# Minibinder variants against LSm5

The target was U6 snRNA-associated Sm-like protein LSm5.

Target sequence: MAATPATNPSQLLPLELVDKCIGSRIHIVMKNDKEIVGTLLGFDDFVNMVLEDVTEFEITPEGRRITKLDQILLNGNNITMLIPGGEGPEV

Starting binder sequence: SKEMIEELRDYFRESRTAAEALIIYLSLYVMLRQMDPGDPDYYDAYDFALEVAAERLRRRAAQ

Co-folded model of the target and the binder:
């Protein structure tokens, strides 16, 4: 089985298209079971992200905790999944 | 994991824009970066990422 056509993941990301989804609401699932919704201001090759108008959701033994933040920087290594969402129309 | 890949397939099926496809693509990229290449789900995620990338380009061209 030839492994050469299975290129490394870095060749899957055309960086020149980064600005094409700036301003989108994005739903982010983190490794620590936190979830974040915010407006994407930008990201880099490593999927480090700057977000604004952020709502953070955390499930604790005491219940659901919601925190509002103006602007945050997320480390891409802490991201489990990215979902298009937020205030975007479902219909 | 296989469950997350299938969840992303569901989001992709419902998605309509190039921006939505790009976000799903980034999700697969992050997932693949964290996976062992020996993981049986690795190639499923890789093939899906290629599918999403191709669809994103089609959506981009259609405006």

All structures and effects on binding described here were predicted by computation, not measured in a laboratory.

## Trial 1: Ser27Val

The starting design served as the first reference. Ser27Val replaced a serine in binder helix 2 that lay against target Leu82 and hydrogen-bonded to its backbone. The variant was predicted to engage the target far less strongly than the reference did, and it could not be placed reliably. Valine has no hydroxyl and branches close to the main chain, so it probably both removed the bond and crowded a tight spot.

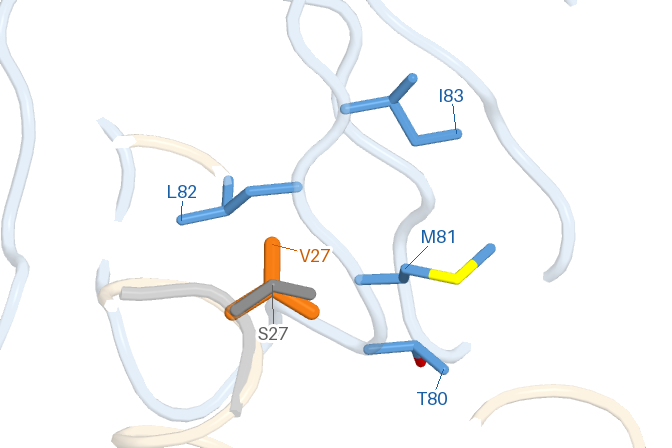
Ser27Val overlaid on the reference pose, with the old side chain in gray, the new one in orange and target Thr80, Met81, Leu82 and Ile83 in blue. The close-ups each come from a single predicted structure, whose polar contacts are dashed; the text counts only contacts that most of the models share.

## Trial 2: Ile23Val

Ile23Val shortened a helix 2 side chain nestled among target Ile26, Leu82, Ile83 and Pro84. In the model, the variant behaved about like the reference, which was retained. Valine reached the same residues, and binder Arg60 gained a salt bridge to target Asp19. A slightly smaller hydrophobic residue with the same branching at the beta carbon apparently filled the site adequately.

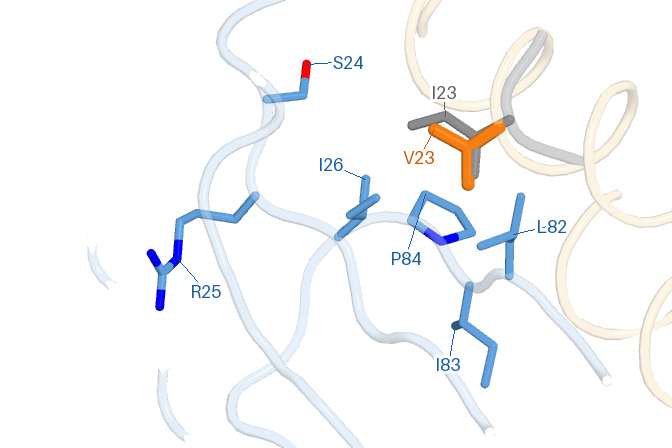
Ile23Val among target Ile26, Leu82, Ile83 and Pro84.

## Trial 3: Tyr42Ile

Tyr42Ile changed a helix 3 residue that only grazed target Pro9. The mutation left the design a far weaker predicted binder, with no dependable position on the target. So slight a contact did not explain the loss. The tyrosine may have supported the binder's own fold.

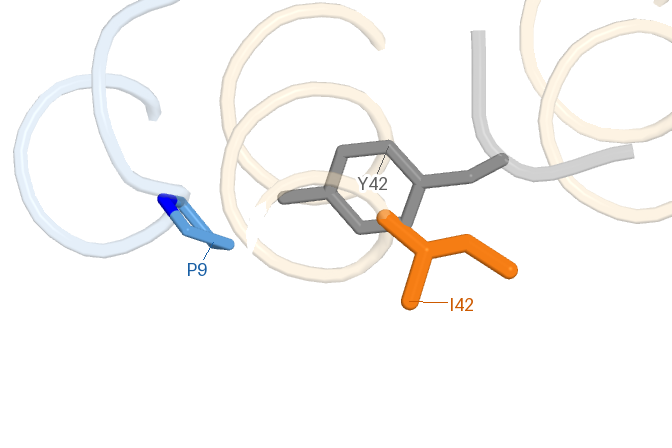
Tyr42Ile overlaid on the reference pose beside target Pro9.

## Trial 4: Glu20Ile and Tyr29Met

Glu20Ile and Tyr29Met were made together in helix 2, where Glu20 had touched target Pro84 and Tyr29 had rested on target Leu13 and Val47. Predicted affinity went sharply down from the reference, and no trustworthy complex emerged. Flexible methionine may have been a poor substitute for a broad ring on that nonpolar surface, but either mutation could have been responsible.

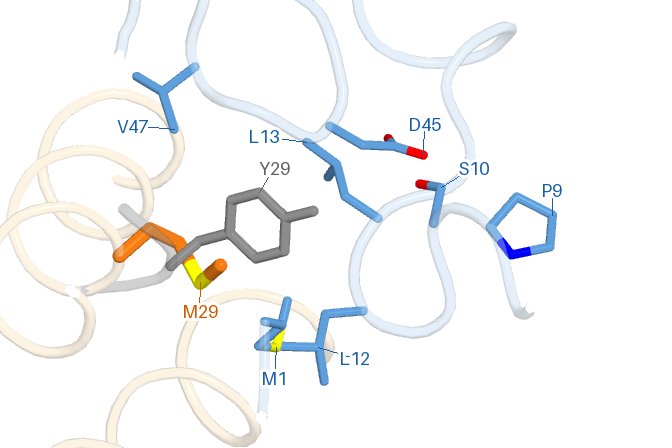
Tyr29Met with nearby target residues, including Pro9, Ser10, Leu13 and Val47.

## Trial 5: Tyr46Ile

Tyr46Ile removed a helix 3 ring that lay against target Ala6, Thr7 and Leu12. The variant was computed to engage the target about as strongly as the reference did, and was not kept. Isoleucine made no consistent target contact, which suggested that this ring's packing near the target's N-terminus contributed little.

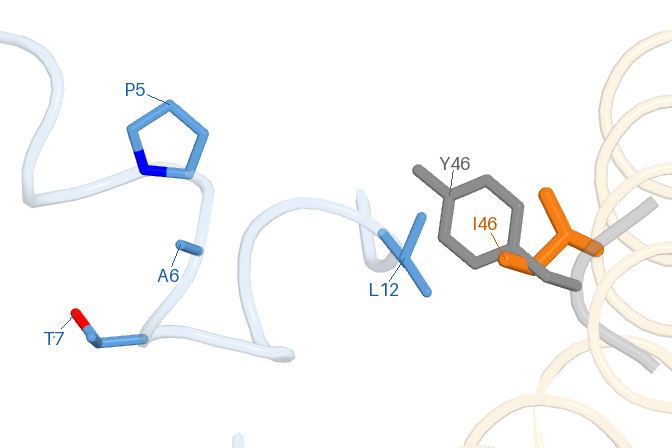
Tyr46Ile beside target Pro5, Ala6, Thr7 and Leu12.

## Trial 6: Arg60Glu

Arg60Glu reversed the charge of a helix 3 residue that sat against target Lys20, positive beside positive. The variant behaved as an improved binder in the prediction and became the reference.

Glu60 stayed against Lys20 and formed a salt bridge with it, so the likely reason was that repulsion had become attraction. Helix 2 contacts also shifted. Binder Tyr25 left target Leu12, hydrogen-bonded to the backbone of target Pro14 and met target Val18, while binder Leu26 moved from target Phe43 to Val47.

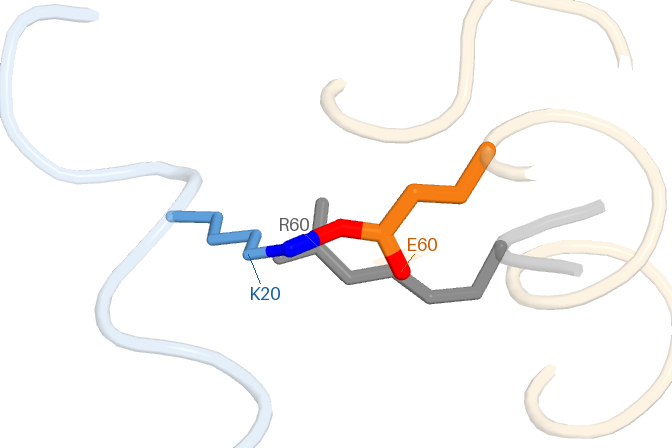
Arg60Glu beside target Lys20.

## Trial 7: Ile23Phe and Tyr29Leu

Ile23Phe and Tyr29Leu both altered helix 2. Ile23 had contacted target Ile26, Leu82, Ile83 and Pro84, while Tyr29 in this reference touched target Pro9, Ser10, Leu15 and Val47 and hydrogen-bonded to the Ser10 backbone. The pair left the design a much weaker predicted binder, without a reliable binding mode. Phenylalanine may have overfilled its site, and leucine lacked tyrosine's reach and hydroxyl, but the effects could not be separated.

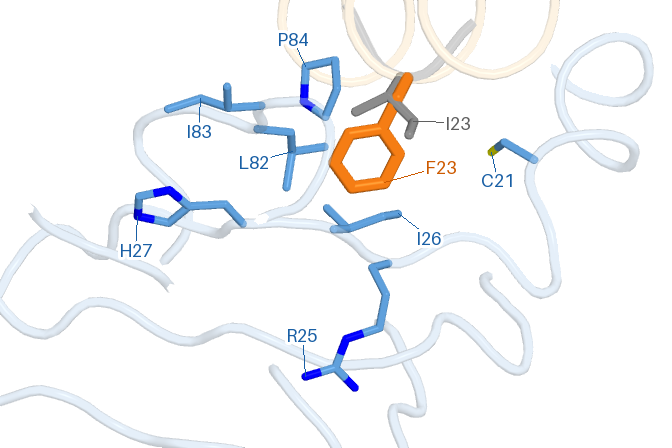
Ile23Phe overlaid on the reference pose among target Cys21, Ile26, Leu82, Ile83 and Pro84.

## Trial 8: Leu22Ala and Leu57Lys

Leu22Ala trimmed a helix 2 residue touching target Leu17, Lys20 and Cys21, and Leu57Lys replaced a helix 3 residue with no persistent target contact. Predicted affinity went up, and both mutations joined Arg60Glu in the reference.

Ala22 reached only Cys21, Lys57 found no steady partner, and binder Tyr25 lost its packing against target Leu13. These contacts did not account for the gain. Alanine may have eased crowding, or lysine may have suited an exposed position better than leucine, but neither mutation was tried alone.

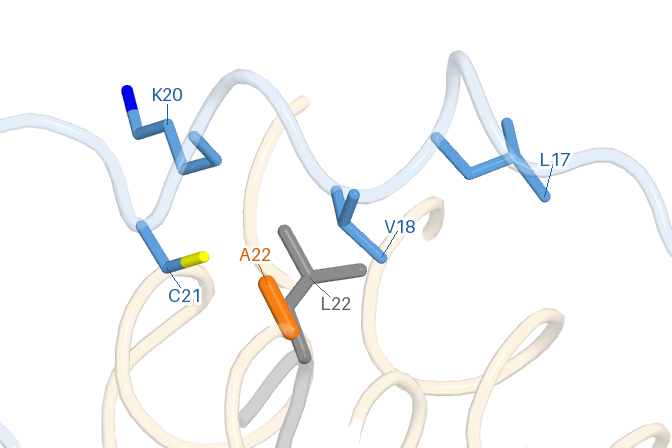
Leu22Ala beside target Leu17, Val18, Lys20 and Cys21.

## Trial 9: Ser27Met and Tyr42His

Ser27Met replaced the helix 2 serine bonded to the backbone of target Leu82, and Tyr42His changed the helix 3 ring now resting on target Pro9. The variant was predicted to engage the target far less strongly than the reference did, and its placement was uncertain. Both positions had been sensitive individually, so either the missing serine hydroxyl or the smaller, more polar ring could have mattered.

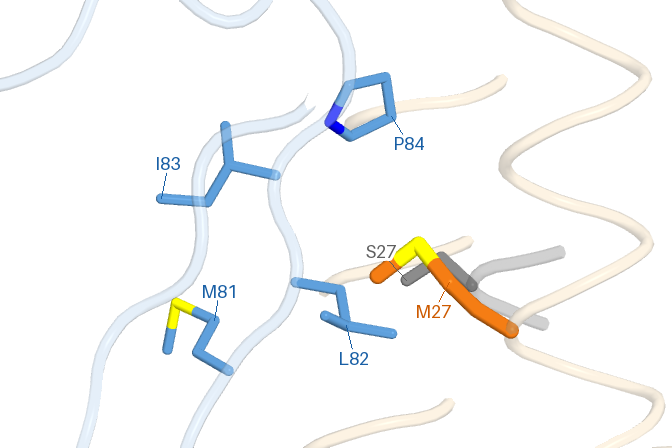
Ser27Met beside target Met81, Leu82, Ile83 and Pro84.

## Trial 10: Ser27Leu and Arg33Ser

Ser27Leu and Arg33Ser changed helix 2 residues that both touched the target and hydrogen-bonded to its backbone, Ser27 at target Leu82 and Arg33 at target Phe46. The modelled variant behaved as a severely compromised binder and gave no convincing complex. Leucine's side chain could not hydrogen-bond, and serine was probably too short to reach Phe46. Given the Ser27Val result, the change at position 27 might have been enough alone.

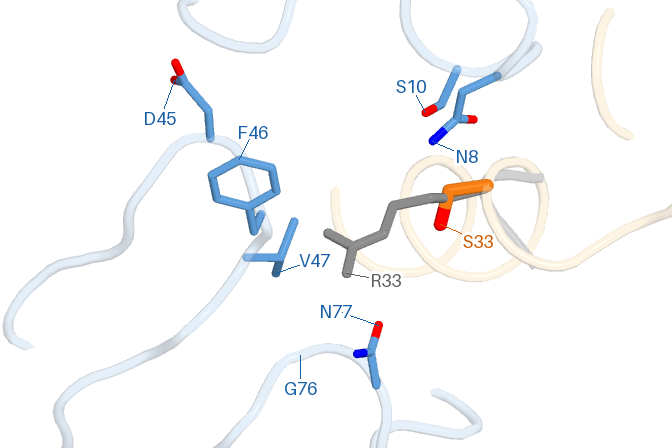
Arg33Ser overlaid on the reference pose near target Asp45, Phe46, Val47 and Gly76.

## Trial 11: Ile23Lys

Ile23Lys put a charge into helix 2 where isoleucine was surrounded by target Cys21, Ile26, Leu82, Ile83 and Pro84. It left the design a far weaker binder in the prediction.

Lysine kept Cys21 and Pro84 and hydrogen-bonded to the backbone of target Arg25, but gave up Ile26, Leu82 and Ile83. Binder helix 1 also traded contacts with target Thr80 and Met81 for Pro84 and Gly85. The new bond apparently could not repay the lost hydrophobic packing.

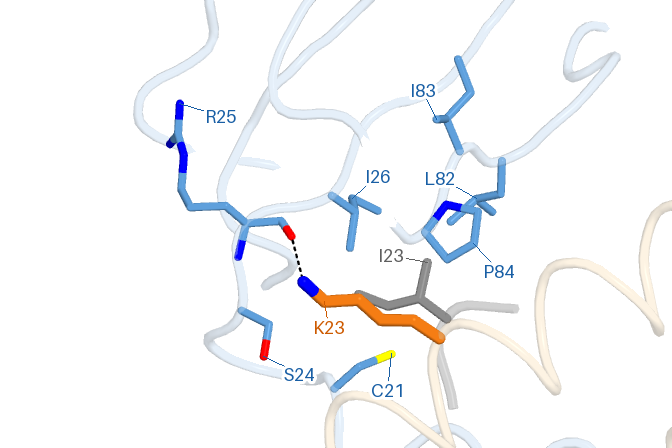
Ile23Lys among target Cys21, Arg25, Ile26, Leu82, Ile83 and Pro84.

## Trial 12: Tyr11Leu

Tyr11Leu replaced a helix 1 ring that leaned on target Ile83. Predicted affinity stayed roughly flat, and the reference was unchanged. Leucine still met Ile83, while binder Tyr25 regained target Leu13 and binder Val30 lost target Leu82. Nonpolar contact seemed sufficient at position 11, with or without a ring.

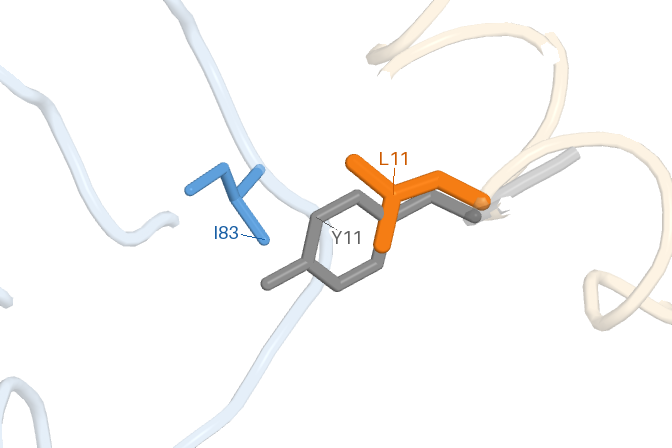
Tyr11Leu beside target Ile83.

## Trial 13: Ala53Tyr

Ala53Tyr enlarged a helix 3 residue that scarcely reached target Leu17. In the model, the variant behaved as a binder about equivalent to the reference, and it was not carried forward.

Tyrosine lay against target Pro14 and hydrogen-bonded to target Glu16. Among other shifts, binder Tyr25 lost packing with target Pro14 and Val18 while gaining Leu17 and a bond to the Leu12 backbone. Gains and losses may have cancelled.

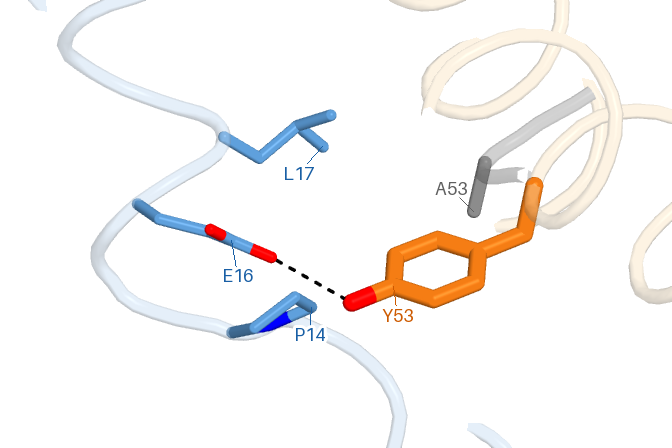
Ala53Tyr beside target Pro14, Glu16 and Leu17.

## Trial 14: Ile23Met

Ile23Met put an unbranched hydrophobic chain at the helix 2 site lined by target Cys21, Ile26, Leu82, Ile83 and Pro84. It left the design a much weaker predicted binder. Methionine retained Cys21, Ile26 and Pro84 but, like lysine, lost Leu82 and Ile83. Since valine had preserved those contacts, the site appeared to need a compact, beta-branched shape as well as hydrophobicity.

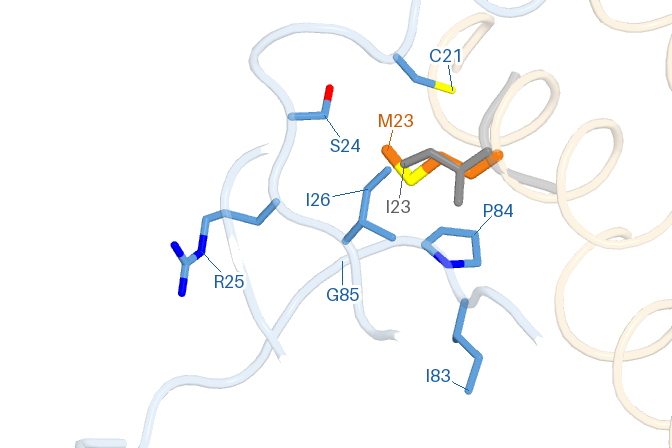
Ile23Met among target Cys21, Ile26, Ile83 and Pro84.

## Trial 15: Asp44Glu

Asp44Glu lengthened an acidic helix 3 residue that had no regular partner on the target. Computed affinity was essentially level, so the reference stood. Glutamate found no partner either, although binder Arg33 gained a hydrogen bond to the backbone of target Asp45. Conserving the charge outside the interface presumably disturbed little.

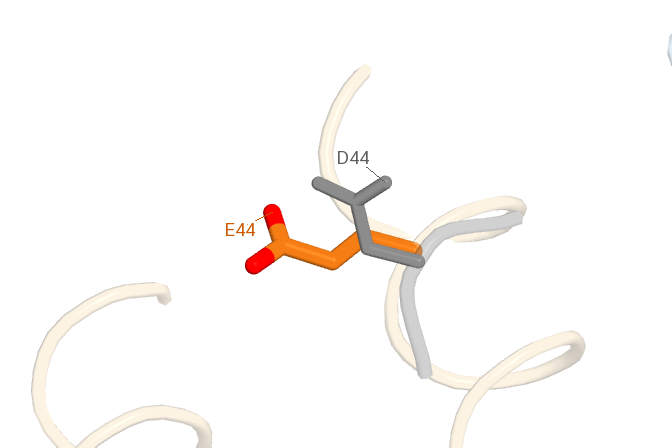
Asp44Glu, with no target residue close enough to be drawn.

## Trial 16: Arg56Val

Arg56Val replaced a helix 3 arginine that lay along target Leu17 and hydrogen-bonded to its backbone. The variant was predicted to engage the target more strongly than the reference did, and became the new reference.

Valine only brushed target Leu17 and Lys20, while binder Tyr25 gained packing against Leu17. Removing a long, positive side chain near Lys20 may have relieved repulsion and made room for Tyr25, outweighing the lost bond.

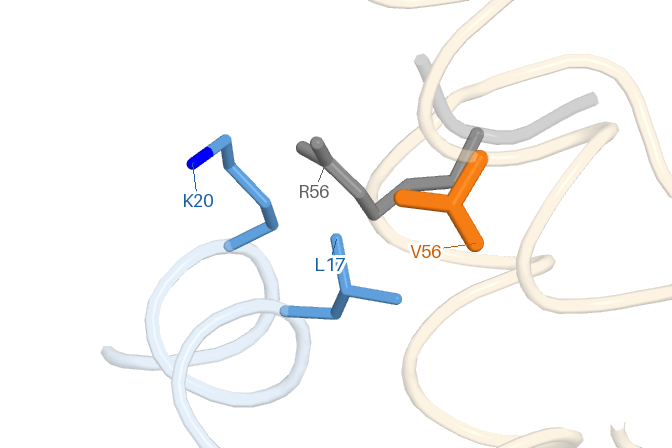
Arg56Val beside target Leu17 and Lys20.

## Trial 17: Tyr43Gln and Asp44Glu

Tyr43Gln and Asp44Glu changed neighboring helix 3 residues, neither in lasting contact with the target. The variant behaved much like the reference in the prediction and was set aside. The new side chains also stayed clear of the target, probably facing solvent, where polar residues are easily accommodated.

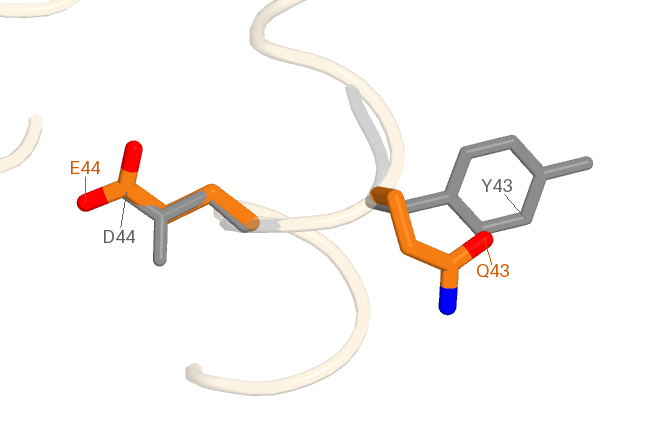
Tyr43Gln and Asp44Glu, with no target residue near enough to be drawn.

## Trial 18: Ser27Phe

Ser27Phe put a large ring in place of the helix 2 serine hydrogen-bonded to the backbone of target Leu82. It left the design a far weaker predicted binder.

Phenylalanine touched target Met81 and Leu82 without the bond. Binder Ala22 gained contact with target Cys21, but binder Met4 lost target Thr80 and binder Ile23 lost target Ile83. Every replacement tried at position 27 was larger than serine and lacked its hydroxyl, so crowding and the missing bond both remained plausible causes.

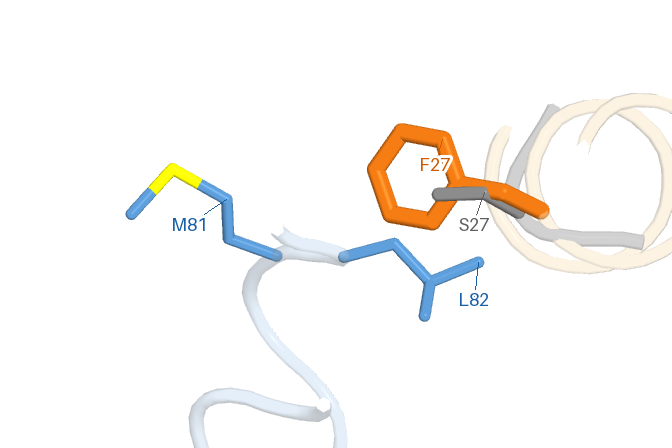
Ser27Phe beside target Met81 and Leu82.

## Trial 19: Glu20Trp

Glu20Trp replaced a helix 2 glutamate that rested against target Pro84. Predicted affinity went down, and the reference was retained.

Tryptophan kept Pro84 and extended to target Glu87, Gly88 and Pro89. Among other shifts, binder Met4 replaced binder Glu7 against target Met81. The target's C-terminal tail was probably too flexible and polar to bury a large ring usefully.

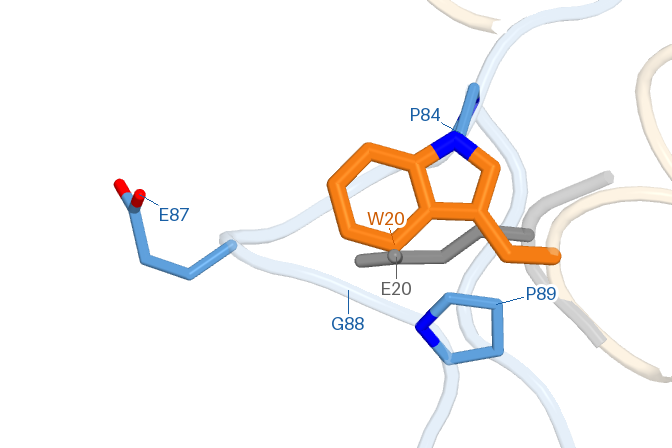
Glu20Trp beside target Pro84, Glu87, Gly88 and Pro89.

## Final design

The best design was the reference established in trial 16, carrying Leu22Ala, Arg56Val, Leu57Lys and Arg60Glu. It was predicted to bind far better than the starting design, and its interface was modelled with confidence.

Final binder sequence: SKEMIEELRDYFRESRTAAEAAIIYLSLYVMLRQMDPGDPDYYDAYDFALEVAAEVKRREAAQ

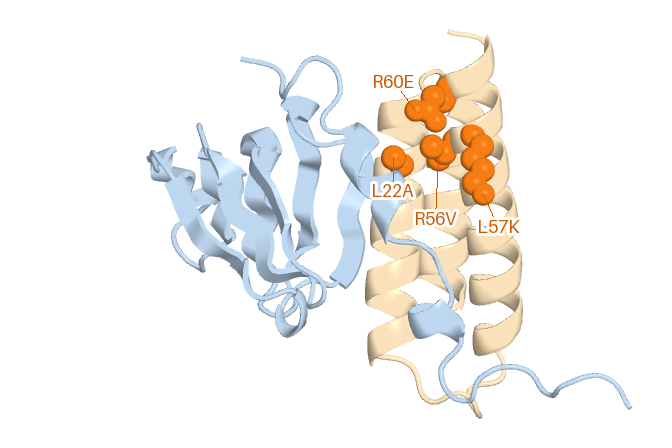
The whole final complex, with the target in pale blue, the binder in pale orange and the side chains that differ from the start as orange spheres.

## What LSm5 wants from a binder

The predictions favored an interface centered on binder helix 2. Position 23 called for a compact, beta-branched hydrophobic residue, isoleucine or valine, against target Ile26, Leu82, Ile83 and Pro84. Position 27 favored serine, small and able to hydrogen-bond to the Leu82 backbone. Around these, binder Tyr25, Leu26, Tyr29 and Val30 covered nonpolar target residues including Leu13, Val18, Val47 and Ile79, and binder Gln34 bonded to the Ile79 backbone, although none of these was mutated alone. Helix 1 added packing along target Thr80, Met81 and Ile83, with tyrosine or leucine serving at position 11.

On helix 3, the predictions favored glutamate at position 60 to pair with target Lys20, and a small, uncharged valine at 56. Binder Ala22 and Lys57 were favored as a pair, with Lys57 touching target Leu17 in the final model. Tyrosine was preferred at binder position 42 despite its modest contact, whereas positions 43, 44, 46 and 53 tolerated the substitutions tried.

The predictions argued against arginine at binder positions 56 and 60, long or charged side chains at 23, larger nonpolar residues at 27 and tryptophan at 20. Matching the target's local shape and charge did more for predicted binding than adding bulk to reach extra residues.